# Antibody replacements at a strand and loop of Thermovibrio glutaredoxin 2

The surface that this antibody Fv covered on Thermovibrio glutaredoxin 2 had two parts. VH lay over a hydrophobic loop and the helix just before it, while VL lay along an arginine-rich strand and a neighbouring helix.

Target sequence: MRLLFFSSARCSVCEPLKEKVKAAAEEFGVEFKELPLEQFPQEAAQRLIFSAPTVVAEEEGRELRRWSGVFSVESVREFLRRYKS

Starting Fv: VH: DVQLQESGPSLVKPSQTLSLTCSVTGDSKYSGSLSWIRKFPGNRLEYMGYVFFGIGTGYNPSLKSRISITRDTSKNQYYLDLNSVTTEDTATYYCANLDGDYWGQGTLVTVSA VL: DIVLTQSPATLSVTPGNSVSLSCRASQSIYMNLHWYQQKSHESPRLLIKFEDELESGIPSRFSGSGSGTDFTLSINSVETEDFGMYFCQQSFEKPRTFGGGTKLEIK

Structure prediction before any mutation:
Amino acid sequence: MRLLFFSSARCSVCEPLKEKVKAAAEEFGVEFKELPLEQFPQEAAQRLIFSAPTVVAEEEGRELRRWSGVFSVESVREFLRRYKS
Amino acid sequence: DVQLQESGPSLVKPSQTLSLTCSVTGDSKYSGSLSWIRKFPGNRLEYMGYVFFGIGTGYNPSLKSRISITRDTSKNQYYLDLNSVTTEDTATYYCANLDGDYWGQGTLVTVSA
Amino acid sequence: DIVLTQSPATLSVTPGNSVSLSCRASQSIYMNLHWYQQKSHESPRLLIKFEDELESGIPSRFSGSGSGTDFTLSINSVETEDFGMYFCQQSFEKPRTFGGGTKLEIK
């Protein structure tokens, strides 16, 4: 399982949110990748991602869910408790 | 702040092309993508397809070569064309954003001789 | 195509009582299940996204749960404005598909 964090240079909340989501991924032993939209437009398009922040949880190329816009890191932790542990 | 509105004919004859327009107003930053959904008599919903900004389209295989979804960037309008219609295409047609949190009001299209 | 089977087709309830609506997917879709409400002469309204995330502006009496293939929409203390059609929709695999709907009506 891995978490993909789609960010943008224009997203003021992305840096602090990224650090919190990364810490949650590390807590559960889950791989974390940041994908800035400006540098990875094809990856974003393949997943129909048009805004930041967006977090995608993947396993073996399959999307388990996503979070976009306004969301809590605790929602990400609850997901990880259910599917990783 | 985003508003979607469908427009087009309410009556189409069999074998003709059904053509609808979705006009988008509000924050155009988020209007690069659009879906079309229809609701048949009897309350069955069908996801017809979408256009995604800069990438292309995705169509329901049940509609195959009959459907075309296009965008006019200068007018912030999206178009649905459905060729060779039959009475089974009678439905209320909606446009919606890809996340499904903004929908047009819907337009009833009746296919009848 | 992923088939979503909703049950029951019609559910009669007295206002103030609680109900649960079922949606079953033909294969695992993980949390990629969304719930819509549609009242007469209105557009569909997103209630719940990704199994259990309440959409902004939706009353907290609505909640969702699931197991990857079996999903439930719960309404605690049904109000008169809640009567109408309820649809589940999956976004796991293209084409996106809807369930056949459950009609919630006054008993």

All structures were computational predictions, and all outcomes were calculated from their interfaces rather than measured. Numbering runs sequentially along each chain, not by an antibody scheme. Binder residues carry VH or VL, and unprefixed residues belong to the target. Each variant was made from, and compared with, the best design so far, called the parent.

## VL Y30L, M31G, N32S and F92D

In CDR-L1, VL Y30 rested against L64 and Y83, and VL N32 hydrogen-bonded to the E63 backbone. Between them, VL M31 made a main-chain hydrogen bond with L64 and contacted R65, F79 and Y83. VL F92, in CDR-L3, leaned on R62.

The variant greatly underperformed the parent in silico. It could not be placed reliably on the target, perhaps because smaller side chains removed packing and glycine loosened a backbone that had paired with the strand.

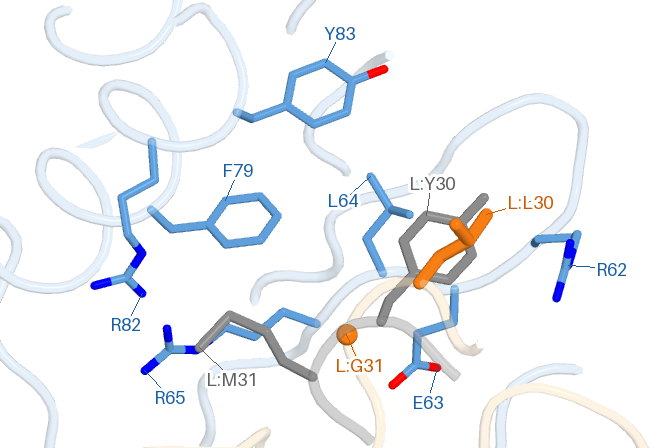
VL M31G and VL Y30L near target R62 to R65, F79, R82 and Y83, with old side chains gray, new ones orange and target residues blue. Dashes in these pictures mark polar contacts in a single prediction; the text goes by what most predictions agree on, which may be fewer bonds.

## VH G56L

VH G56, in CDR-H2, had no stable contact with the target.

Leucine was predicted to boost binding, and this variant became the parent. The new side chain met A45, probably extending the hydrophobic cover over a small helix residue that glycine could not reach.

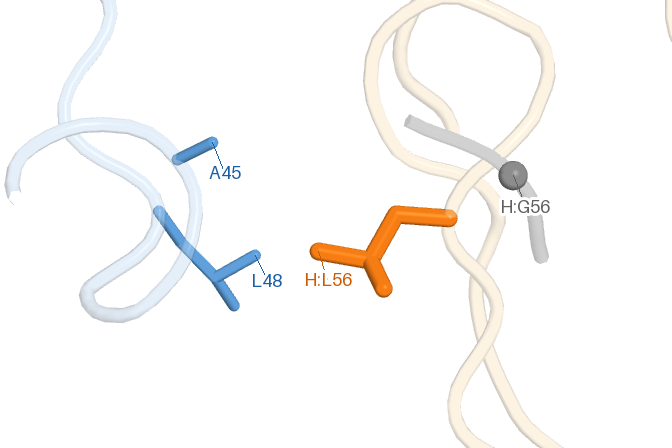
VH G56L with target A45 and L48.

## VH Y30W with VL Y30H, N32K and E53D

In this parent, VH Y30 in CDR-H1 touched target F50. VL Y30 lay against L64 and Y83, VL N32 bonded to the backbone of E63 and L64, and VL E53 in CDR-L2 formed a salt bridge with R65.

Predicted binding diminished sharply, and no dependable pose emerged. Lysine beside an arginine-rich strand and a shorter acid reaching for R65 were both plausible liabilities, though neither was tested alone.

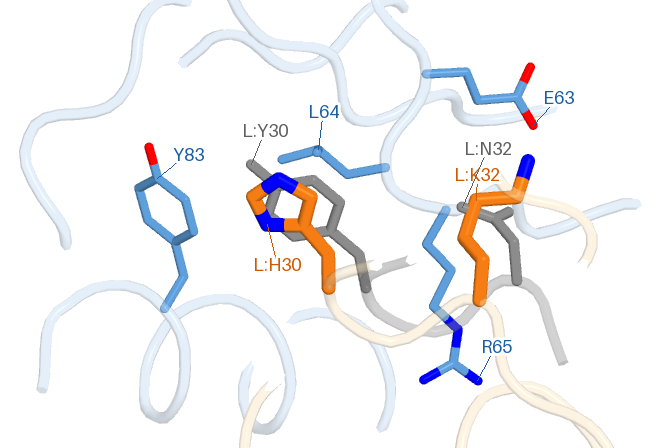
VL N32K and VL Y30H with target E63, L64, R65 and Y83.

## VH Y50S with VL Y30D, E51Q and F92Y

VH Y50 in CDR-H2 covered L48, and VL E51 in CDR-L2 paired with R82. VL Y30 contacted L64 and Y83, and VL F92 contacted R62.

In silico, this combination underperformed by a wide margin. Its placement was uncertain, but giving up aromatic rings and a charge could have weakened both halves of the interface.

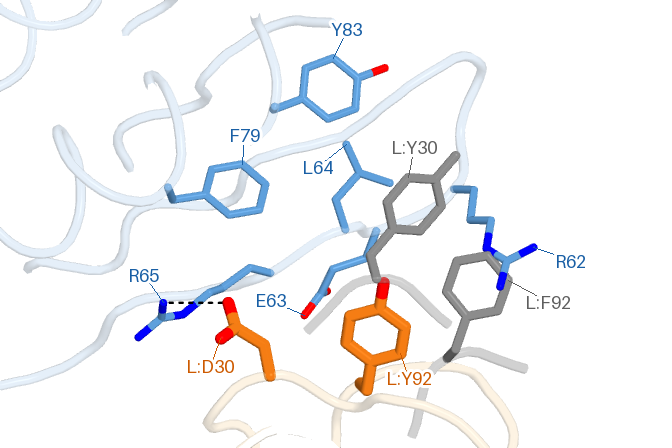
VL F92Y and VL Y30D with target R62 to R65, F79 and Y83.

## VH L98A

VH L98, in CDR-H3, sat against L48.

This replacement alone was predicted to diminish binding severely, and it left no convincing pose. Alanine was probably too short to preserve the packing between the two leucines.

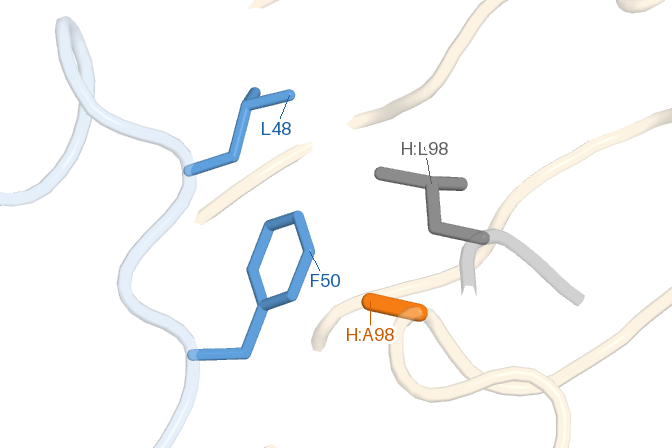
VH L98A with target L48 and F50.

## VH Y30F and F53L with VL Y30F and F92L

VH Y30 and the CDR-H2 residue VH F53 both touched target F50. Along the strand, VL Y30 met L64 and nearby Y83, while VL F92 met R62.

The variant underperformed badly in silico, with no trustworthy docking. Every new side chain was hydrophobic, which suggested that ring shape or a tyrosine hydroxyl mattered somewhere in the set.

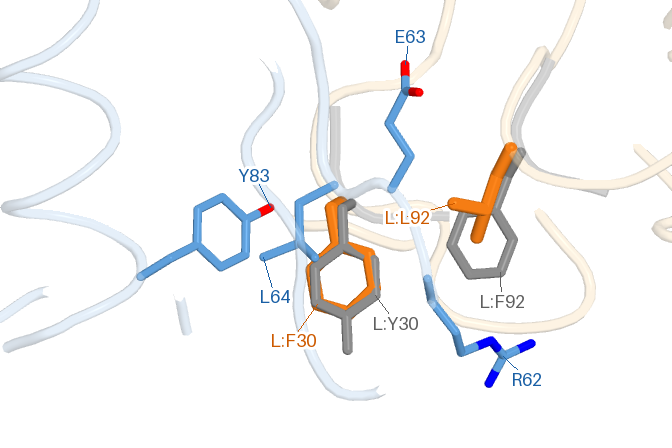
VL Y30F and VL F92L, laid onto the parent's pose, with target R62, E63, L64 and Y83.

## VL Y30F and F92L

The same VL replacements were made with VH untouched, altering the tyrosine against L64 and Y83 and the phenylalanine against R62.

The pair was enough to diminish predicted binding greatly. VL F30 kept L64 but lost Y83, and VL L92 only grazed R62 and E63. Thinner packing was the likely cause, though the two replacements could not be separated.

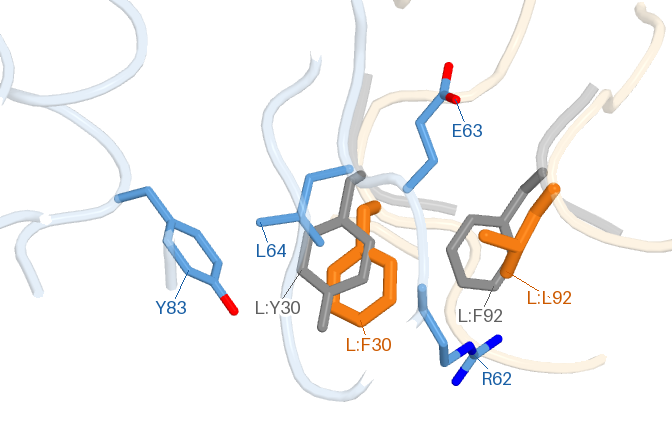
VL Y30F and VL F92L with target R62, E63, L64 and Y83.

## VH F52H

VH F52, in CDR-H2, spanned A45, L48, I49 and F50 of the target.

Histidine underperformed phenylalanine in silico. It lost I49 while keeping the other partners, and the hydrogen bonds from VL M31 to L64 and VL N32 to E63 also disappeared. A smaller, more polar ring may have seated less well on the hydrophobic loop and shifted the whole Fv.

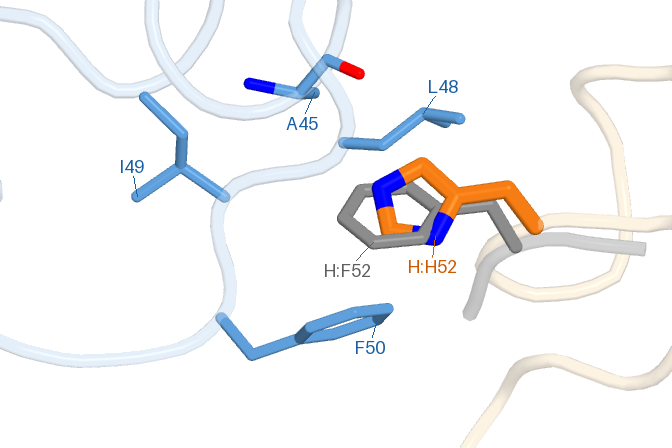
VH F52H with target A45, L48, I49 and F50.

## VH F53D with VL N32T

VH F53 lay against target F50, and VL N32 bonded to the backbone of E63 and L64.

Binding was predicted to diminish steeply, and the complex had no reliable arrangement. Aspartate would be a poor neighbour for a phenyl ring, and threonine may not have reproduced the amide's hydrogen bonds. Either could have been responsible.

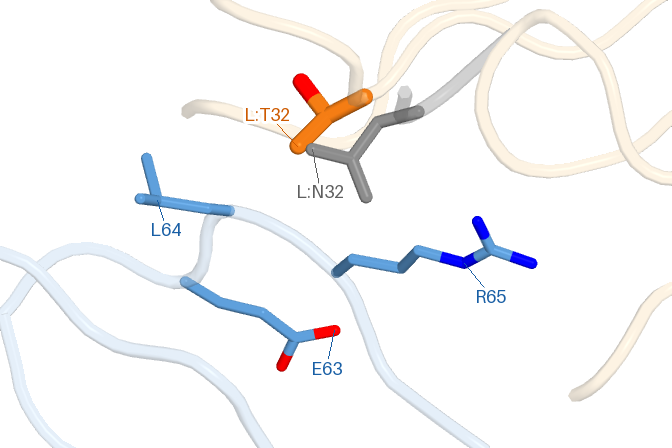
VL N32T with target E63, L64 and R65.

## VH Y50H

VH Y50 formed part of the cover over L48.

With histidine there, the Fv heavily underperformed the parent in silico and could not be positioned with confidence. L48 seemed to need a larger, less polar partner, consistent with the earlier variant containing VH Y50S.

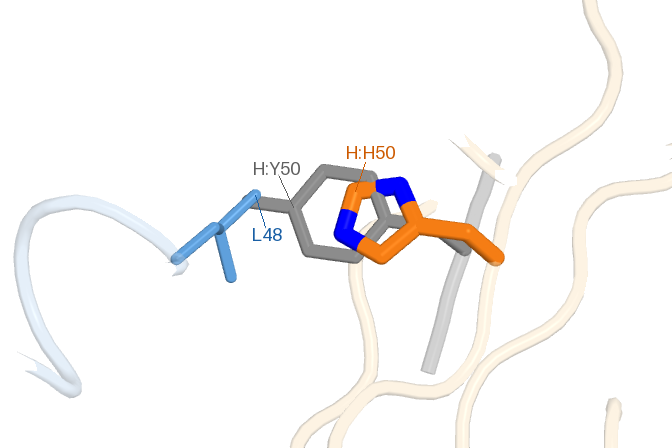
VH Y50H with target L48.

## VH S31L, S33A and D101E with VL E93D

VH S31 and VH S33 in CDR-H1, and VH D101 in CDR-H3, made no persistent target contacts. VL E93, in CDR-L3, formed a salt bridge with R62.

This variant outperformed the parent in silico, and all four replacements were carried forward. VH L31 and VH A33 brushed target F50, VH E101 made no lasting contact, and VL D93 gave up the salt bridge. A less polar rim around the loop may have helped, but such light contacts did not fully explain the gain.

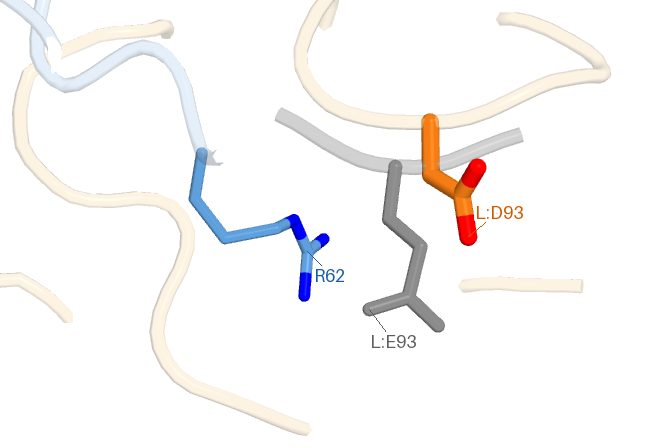
VL E93D with target R62.

## VH K29I with VL P95I

Neither VH K29 in CDR-H1 nor VL P95 in CDR-L3 consistently touched the target.

Together the isoleucines were predicted to boost binding, and both passed into the new parent. Neither engaged the target itself, but VL K94 gained a hydrogen bond to the Q46 backbone and packing against L48. Removing the adjacent proline may have let CDR-L3 settle differently, although a contribution from VH K29I could not be excluded.

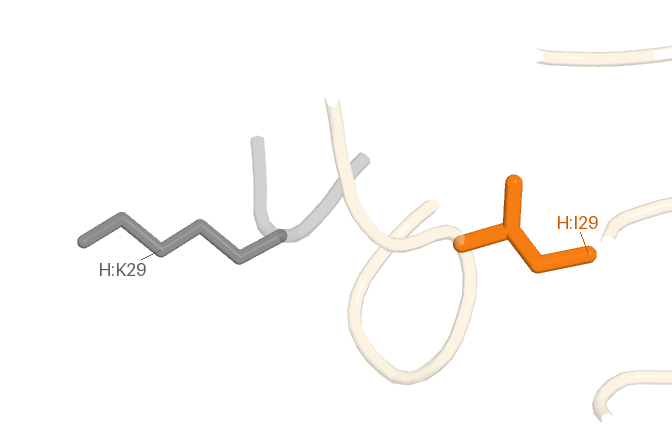
VH K29I, with the old binder laid onto the new pose and no target residue close enough to draw.

## VL N32R and E51D

VL N32 still held the backbone of E63 and L64, and VL E51 bridged to R82.

These replacements strongly diminished predicted binding, leaving the pose unresolved. Arginine may have been too bulky and too positive for the strand, and aspartate too short to reach R82.

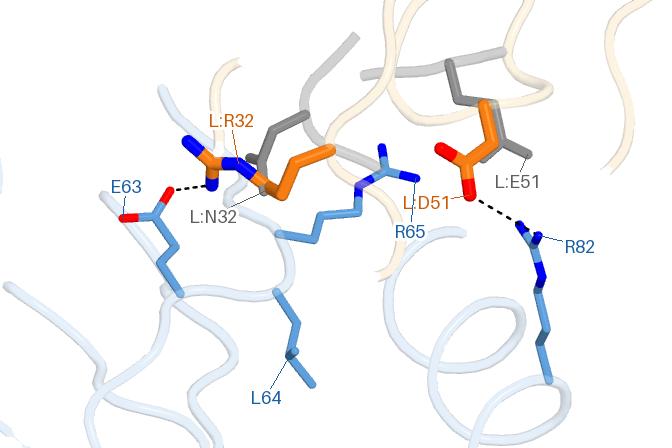
VL N32R and VL E51D with target E63, L64, R65 and R82.

## VL Y30D and N32L

VL Y30 now rested on R62 and L64, beside the bonds from VL N32 to the strand backbone.

The variant underperformed by a large margin in silico and yielded no credible pose. Leucine's side chain cannot form hydrogen bonds and aspartate offers little packing surface, so both kinds of contact probably suffered.

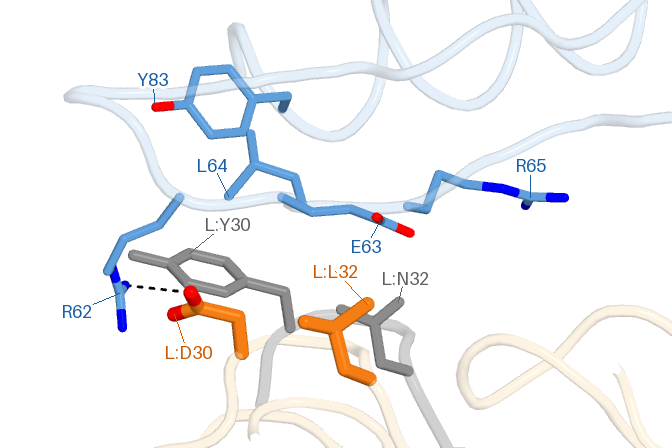
VL N32L and VL Y30D with target R62 to R65 and Y83.

## VH G32E and D99L with VL F50V and F92Y

VH G32 in CDR-H1 and VH D99 in CDR-H3 skimmed target F50. VL F50, in CDR-L2, lay against R65 and R66, while VL F92 by now only brushed E63.

Predicted binding was much diminished, and no reliable complex was obtained. Valine lacks the flat face that suits arginines, and glutamate may have crowded the hydrophobic loop, but no single cause was isolated.

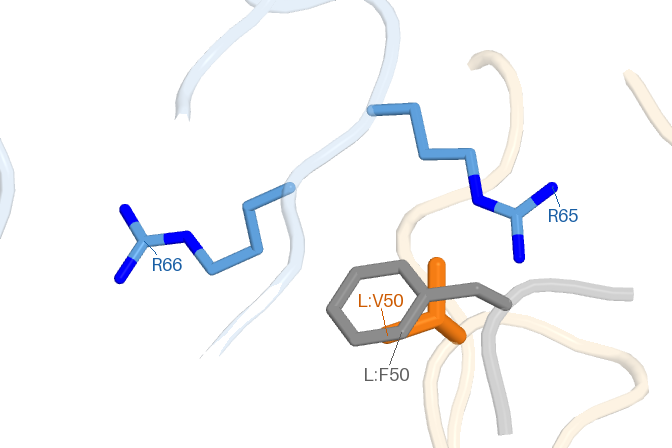
VL F50V with target R65 and R66.

## The resulting design and the target's preferences

The best design combined VH K29I, S31L, S33A, G56L and D101E with VL E93D and P95I. It far outperformed the starting Fv in silico, and its interface was confidently predicted.

Final Fv: VH: DVQLQESGPSLVKPSQTLSLTCSVTGDSIYLGALSWIRKFPGNRLEYMGYVFFGILTGYNPSLKSRISITRDTSKNQYYLDLNSVTTEDTATYYCANLDGEYWGQGTLVTVSA VL: DIVLTQSPATLSVTPGNSVSLSCRASQSIYMNLHWYQQKSHESPRLLIKFEDELESGIPSRFSGSGSGTDFTLSINSVETEDFGMYFCQQSFDKIRTFGGGTKLEIK

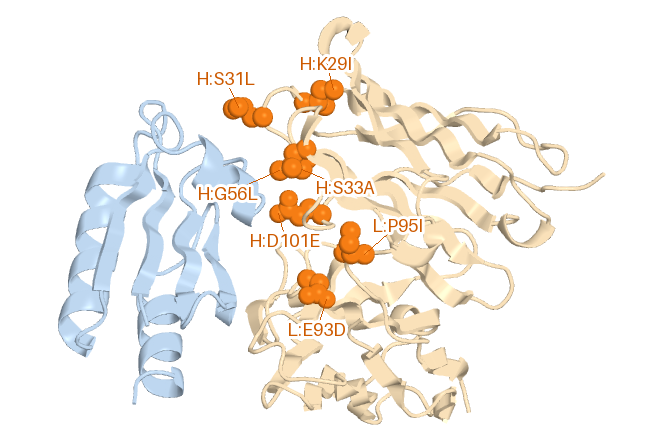
The whole final complex, with the target pale blue, the binder pale orange and side chains that differ from the start as orange spheres.

Over the loop, the predictions favored large hydrophobic side chains: VH Y50 and VH L98 on L48, VH F52 across the patch, VH F53 on target F50 and VH L56 on A45. Single replacements supported each of these except VH F53. VL K94 added contacts with Q46 and L48.

Along the strand, they favored keeping the backbone hydrogen bonds made by VL M31 and VL N32, the aromatic rings of VL Y30 and VL F50, and the glutamates VL E51 and VL E53 opposite R82 and R65. The backbone of framework residue VL G66 also bonded to R82. The VL preferences were less certain individually, because those residues were only replaced in groups.

Overall, the predictions favored adding hydrophobic residues at the rim and in nearby loop positions, while avoiding smaller or more polar side chains over L48 and leaving the CDR-L1 contacts with the strand intact.